Scientist: The target is a response regulatory domain-containing protein from Fibrobacterota, possibly one domain of it: MATILIIDDDEQFNLMMKTALEVKGYEVETASNGREAKTLYQNKKYDVIVTDIIMPDVDGYEVILDLRRMGMSDRTIAVSAGGRTAADDYLLTAKHFDVAVTFNKPIDIQQFREKVEEIIKSHQ

The starting nanobody, numbered sequentially along its chain, is: QVQLVETGGGLVQPGGSLRLSCTASGFTFSRYSMTWYRQAPGKQRELVAVIVSSGSMTNYTDSVRGRFTISRDNTKNMVYLQMNSLKPEDTAVYYCNVVALGSWGQGTQVTVSS

Structure prediction before any mutation:
Amino acid sequence: MATILIIDDDEQFNLMMKTALEVKGYEVETASNGREAKTLYQNKKYDVIVTDIIMPDVDGYEVILDLRRMGMSDRTIAVSAGGRTAADDYLLTAKHFDVAVTFNKPIDIQQFREKVEEIIKSHQ
Amino acid sequence: QVQLVETGGGLVQPGGSLRLSCTASGFTFSRYSMTWYRQAPGKQRELVAVIVSSGSMTNYTDSVRGRFTISRDNTKNMVYLQMNSLKPEDTAVYYCNVVALGSWGQGTQVTVSS
């Protein structure tokens, strides 16, 4: 069973994404900040990690760089909200750090699930 | 509120060096990653370097790797970009940015020309 970690300080976003993925049979865990997330991904290997970039304290870039050091970039999805120009700058930077895919909020749930499935299959 | 002020730009010959500084205020600097971007005339803004909140990890775009060094001083709320072996293609306005807050400075011009 594939295991997914979702990292976002928006509790409603986390719940929405968790629900959308659990109906597909995935085991989904959530973290509301980068410190909590670090404890989780250091102690368990996730098949996919989804992180928001703009979070207080430990932001998504720190998570992305940490995951890159662990060889997990091709299992990492970056998401961001903001104006089109601001979101594009942050997501373009995330792509430079070799994340597998990026999404602007609001997320198209169907496209998101398709990309999650692609990532999982490409590593099985 | 959030305020970022870049300094240290100027005119320099190819092969020369410059050190950019960014003074940050209005937020708890030591908790946030800092990034340098640059924008040349007619081009999109591009990543130069990133440094995590503690300073323990950095990364660079390929075109500057080995020539530029990002650093920070959390006691002074400063982030720096040491630019060595400058090339004409490094000519741009350089911006510092607070990643998690989406905040940008006004930029400082770097011109590399003989």

All structures and binding effects here are computed predictions, not measurements.

Does V52R together with V98I sacrifice predicted binding strength?

Colleague: Yes, a great deal. V52 in the binder's CDR2 rests against target E62, while V98 in CDR3 only grazes target Y90. The mutant has no reliable placement. Arginine may be too long despite its complementary charge, but this pair cannot assign the blame.

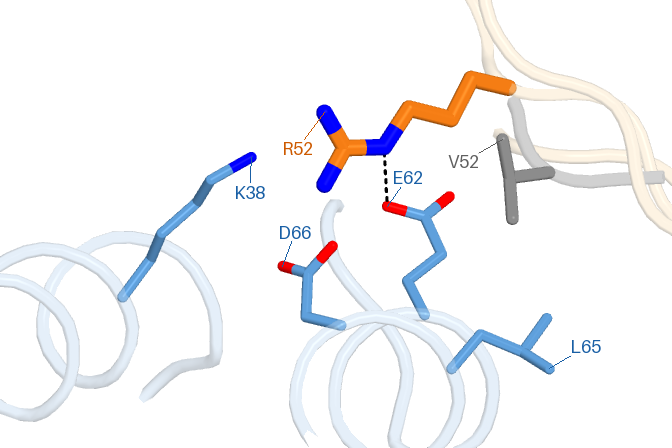
V52R near target E62, L65 and D66, with the old side chain gray, the new one orange and target residues blue. The close-ups each come from a single predicted structure, whose polar contacts are dashed; the description keeps to bonds found in a majority of the models.

Scientist: Label A100G as a predicted gain, loss or neutral for binding.

Colleague: Loss. The methyl group of A100 in CDR3 lies against target D59. Glycine removes it and may loosen the loop, though the complex is too uncertain to confirm that.

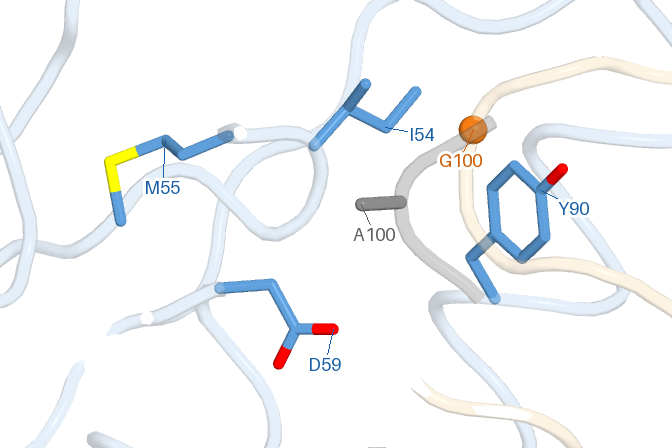
A100G near target I54, M55 and D59.

Scientist: Will V99F let the binder engage the target more strongly in the model?

Colleague: No, much less strongly. V99 in CDR3 nestles against target D59 and Y61. No dependable arrangement emerges with phenylalanine, whose ring is probably too large for the space.

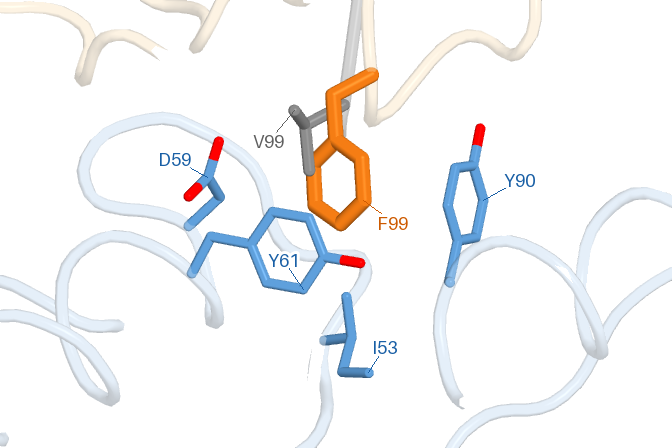
V99F near target D59, Y61 and Y90.

Scientist: Is S33R expected to increase affinity?

Colleague: No, a large decrease is expected. S33 in CDR1 hydrogen-bonds to target D59 through both backbone and side chain. Arginine might seem a natural partner for aspartate, but the complex becomes uncertain, suggesting that a long side chain cannot replace this close fit.

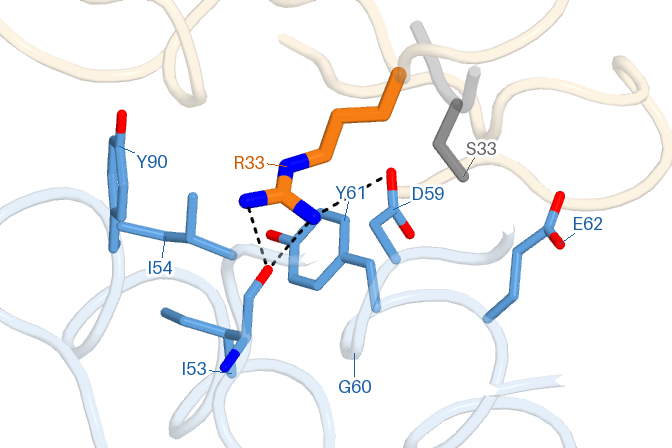
S33R near target D59, Y61 and E62.

Scientist: Does V52T with V99I cost predicted strength?

Colleague: Yes, it does. Threonine puts a hydroxyl where binder V52 meets target E62, and isoleucine adds a carbon where V99 meets target D59 and Y61. With no trustworthy structure, either mutation could be responsible.

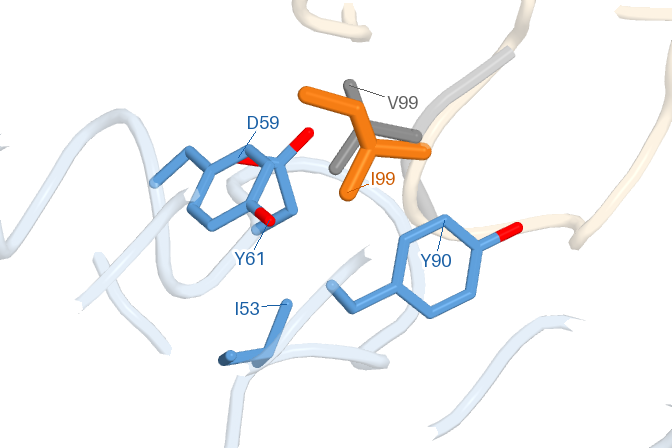
V99I near target D59, Y61 and Y90.

Scientist: How would you label G102A for predicted binding: gain, loss or neutral?

Colleague: Neutral. G102 in CDR3 makes a backbone hydrogen bond to target Y90, and alanine leans against that tyrosine instead. One contact seems to compensate for the other, and the starting design remains the parent.

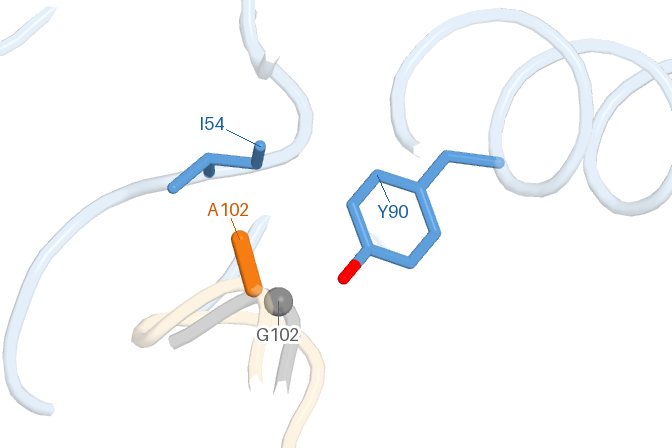
G102A near target I54 and Y90.

Scientist: Will S33P give stronger modelled engagement?

Colleague: No, far weaker. Proline has neither serine's hydroxyl nor a backbone NH, and it constrains the loop. That would plausibly disrupt the bonds to target D59, although no convincing complex is available to inspect.

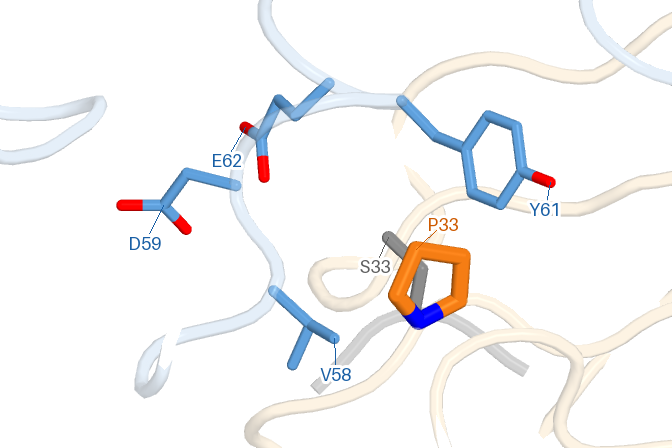
S33P near target D59, Y61 and E62.

Scientist: Is G102D expected to raise affinity?

Colleague: Yes, an increase is expected, and this design becomes the parent. In place of glycine's backbone bond, aspartate hydrogen-bonds to target Y90 and sits against both Y90 and I54. Combining a short side chain with a polar partner for tyrosine probably helps.

Elsewhere, binder N59 gains a hydrogen bond to target H96, and binder V99 reaches Y90. Framework W104 shifts from target D89 to A86, while framework Y37 loses its bond to the D89 backbone.

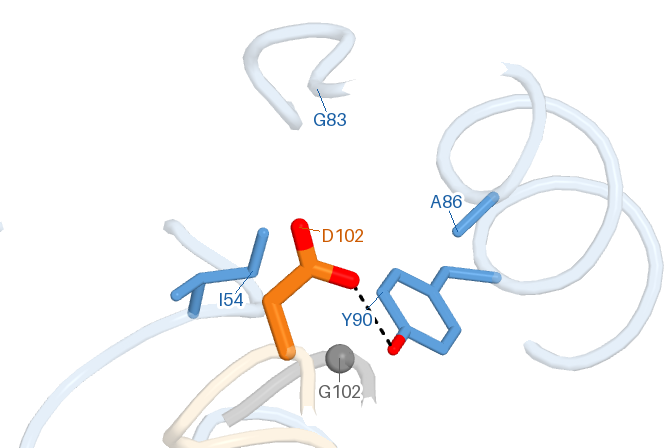
G102D near target I54, A86 and Y90.

Scientist: On that parent, does T35W with A100G give up predicted strength?

Colleague: Yes, strength is sacrificed. T35 in CDR1 only brushes target Y61, whereas tryptophan presses against Y61 and F97. Glycine, however, leaves only faint contact around target D59. Binder Y32 and S33 gain hydrogen bonds, but framework Y37 loses contacts with target Y61 and D89, and framework L47 leaves target H96. The gains apparently fail to cover the losses.

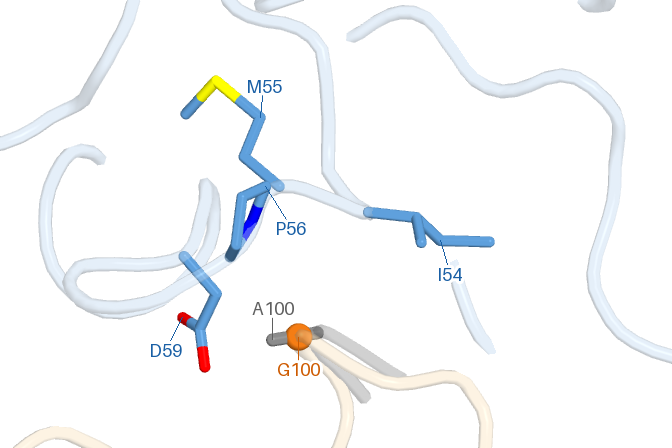
A100G near target I54, M55, P56 and D59.

Scientist: And A100G alone on the G102D parent: predicted gain, loss or neutral?

Colleague: A large loss. Binder position 100 gives up target D59 and merely skims I54 and Y90. Binder Y32 leaves target P56, and binder S53 loses its hydrogen bond to target E62. Alanine's methyl may help seat all three loops. Since the double mutant fares less badly, T35W seems to offset some of the damage.

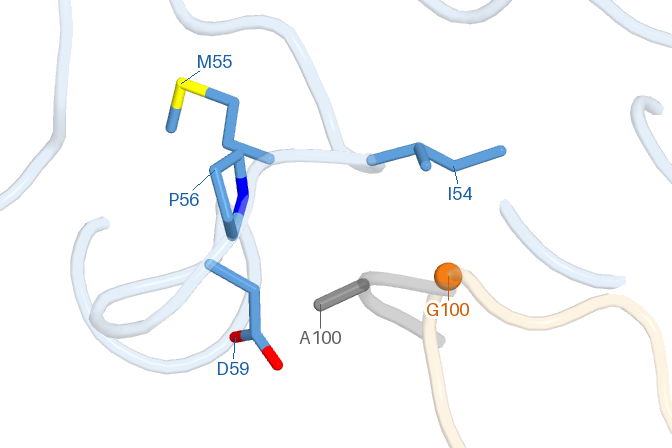
A100G near target I54, P56 and D59.

Scientist: Will S33Y make the modelled binder hold more tightly?

Colleague: No, much less tightly. Tyrosine keeps a hydroxyl, but carries it far beyond where serine bonds to target D59, and the binder's position becomes unclear. Together with arginine and proline, this suggests a need for a small polar residue with an ordinary backbone.

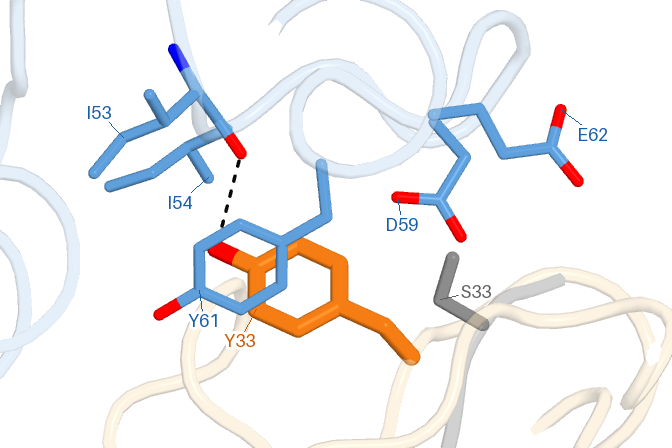
S33Y near target D59, Y61 and E62.

Scientist: Should we expect higher affinity from N59P with V99A?

Colleague: Yes, an increase is expected, and both mutations enter the parent. In CDR2, proline retains asparagine's contacts with target L65 and F97 but drops its hydrogen bond to H96. A nonpolar ring plausibly suits that greasy patch. Binder A99 keeps target Y61 and Y90 while releasing D59, and binder W104 regains target D89. Alanine may relieve crowding, but neither mutation can take the credit alone.

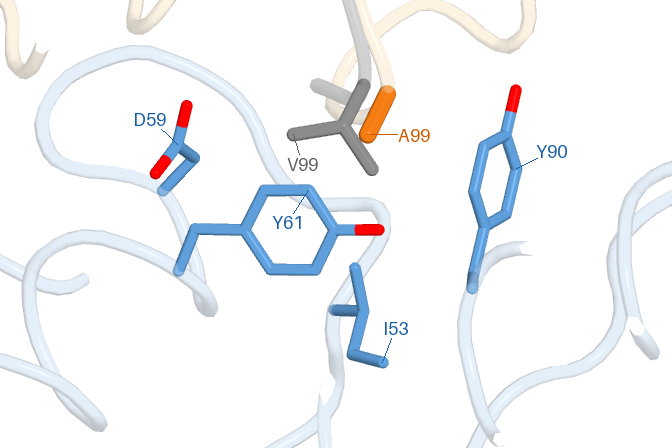
V99A near target D59, Y61 and Y90.

Scientist: Does N97E sacrifice computed binding strength?

Colleague: Yes, severely. N97, at the base of CDR3, hydrogen-bonds to target Y90, which glutamate hardly reaches. Binder W104 also loses its hydrogen bond to Y90 and its close fit against Y90 and D89. The longer, charged side chain appears to unsettle this whole cluster.

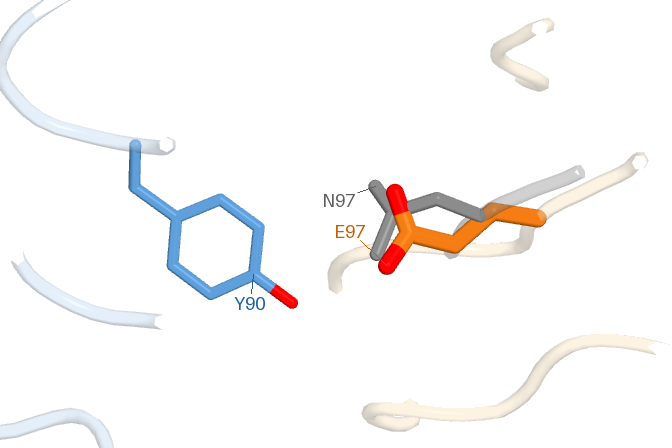
N97E near target Y90.

Scientist: Is D102Q a predicted gain, loss or neutral?

Colleague: A loss. Glutamine still touches target I54, but loses both the hydrogen bond and the packing with Y90. Aspartate's shorter reach, its charge or both probably suit that tyrosine better.

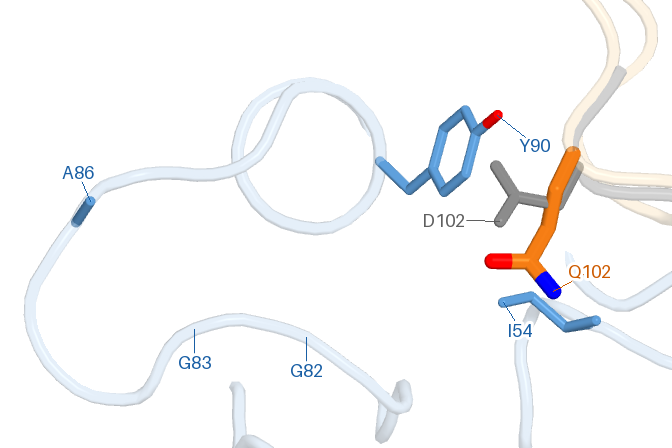
D102Q near target I54, A86 and Y90.

Scientist: Will A100M strengthen engagement in the model?

Colleague: No, it weakens it. Methionine extends alanine's contact with target D59 to P56 and V58. Yet binder Y32 loses P56 and binder S53 loses its bond to target E62, just as with glycine alone on the G102D parent. Both more and less bulk seem to disturb the neighboring loops.

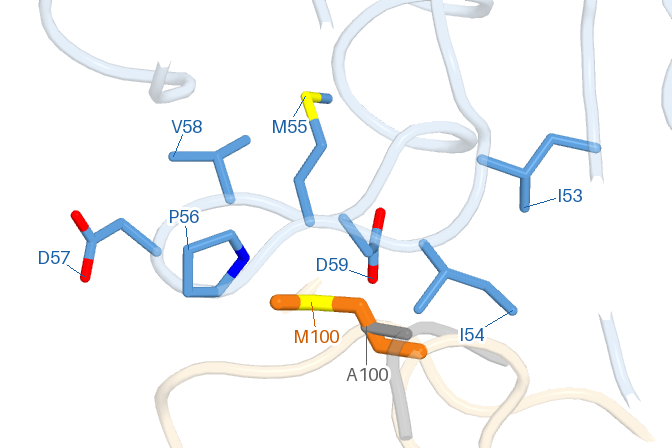
A100M near target P56, V58 and D59.

Scientist: Is R31S expected to improve affinity?

Colleague: No, essentially no change is expected, and the parent keeps arginine. R31 in CDR1 forms a salt bridge with target D57, while serine makes no lasting contact. The bridge apparently contributes little, as is common for charge pairs exposed to water.

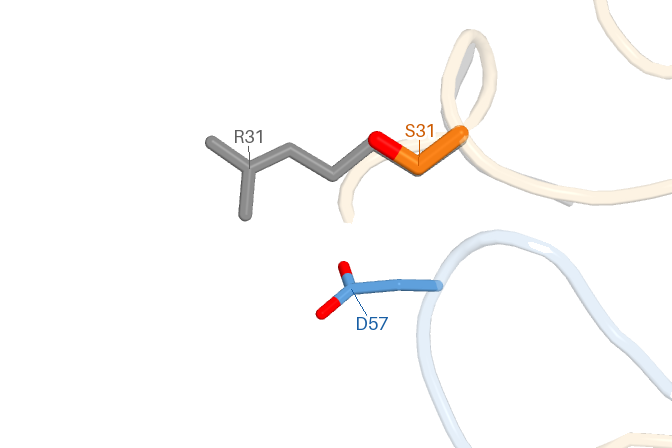
R31S near target D57.

Scientist: Does A99I cost any predicted strength?

Colleague: Yes, strength falls. Isoleucine contacts target Y61 and Y90 just as alanine does, but binder S33 loses its backbone bond to target D59 and binder S53 its bond to target E62. Extra bulk may push those loops away, consistent with the earlier phenylalanine and isoleucine designs.

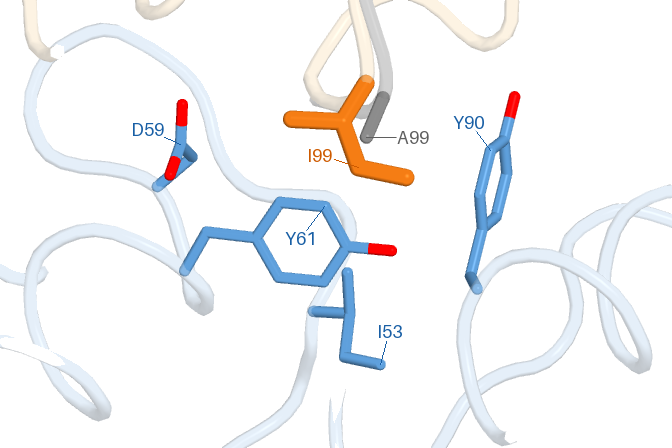
A99I near target D59, Y61 and Y90.

Scientist: What label does V52W get for predicted binding?

Colleague: A large loss. Valine fits against target E62, while tryptophan leaves no credible binding arrangement. The indole is probably too big to sit against this helix.

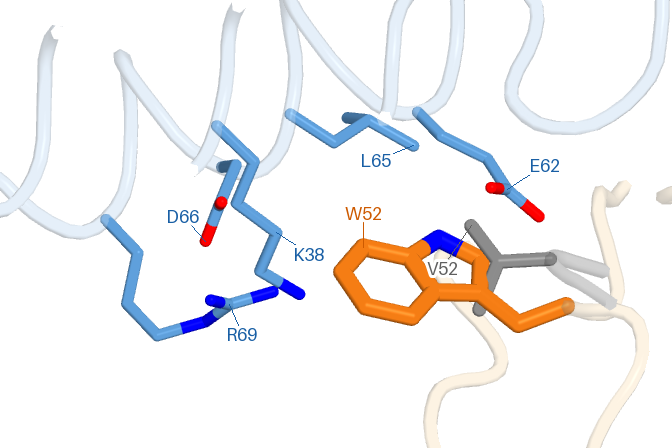
V52W near target E62, L65 and D66.

Scientist: Will M57Q let the modelled binder engage more strongly?

Colleague: Yes, much more strongly, so it is kept. M57 in CDR2 lies against target L65 and R69, whereas glutamine only brushes those and D66. Binder S53 gains a backbone hydrogen bond to target E62, and binder A100 bonds backbone to backbone with target M55, while the R31 salt bridge disappears. A polar residue may suit this charged edge and let the loops settle, but glutamine's own contacts don't explain the gain.

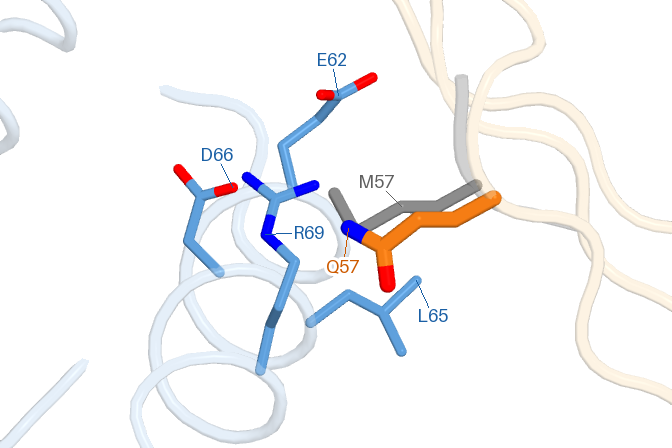
M57Q near target L65, D66 and R69.

Scientist: Which design is best overall?

Colleague: The one carrying M57Q, N59P, V99A and G102D. It has a confidently modelled interface and is predicted to bind far better than the start: QVQLVETGGGLVQPGGSLRLSCTASGFTFSRYSMTWYRQAPGKQRELVAVIVSSGSQTPYTDSVRGRFTISRDNTKNMVYLQMNSLKPEDTAVYYCNVAALDSWGQGTQVTVSS

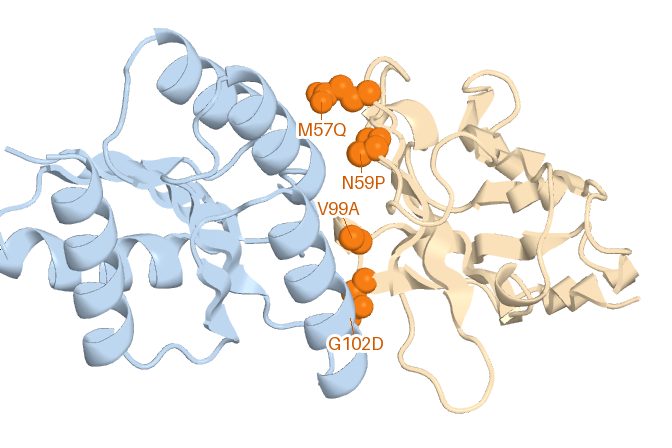
The final complex, with the target pale blue, the binder pale orange and side chains that differ from the start as orange spheres.

Scientist: What does this target want from a binder?

Colleague: The predictions favor compact side chains and well-placed hydrogen bonds. Target D59 and E62 are held by the binder's small polar S33 and S53, with V52 and A100 fitted alongside. Target Y90 is surrounded by binder N97, D102 and W104, each hydrogen-bonding to it, while a small A99 sits against both Y90 and Y61.

Nonpolar V50 and P59 on the binder cover target F97, with P59 also meeting L65, although proline's benefit is seen only together with V99A. The framework contributes too, with Y37, R45, L47 and Y60 engaging the target helix bearing D89, T93 and H96. At binder position 57 glutamine is favored over methionine, and the salt bridge from position 31 looks dispensable.

The predictions argue against bulk at binder positions 33, 52, 99 and 100, proline at 33, glycine at 100, glutamate at 97 and glutamine at 102. They favor preserving the hydrogen bonds to target D59, E62 and Y90 over adding contact with a larger side chain.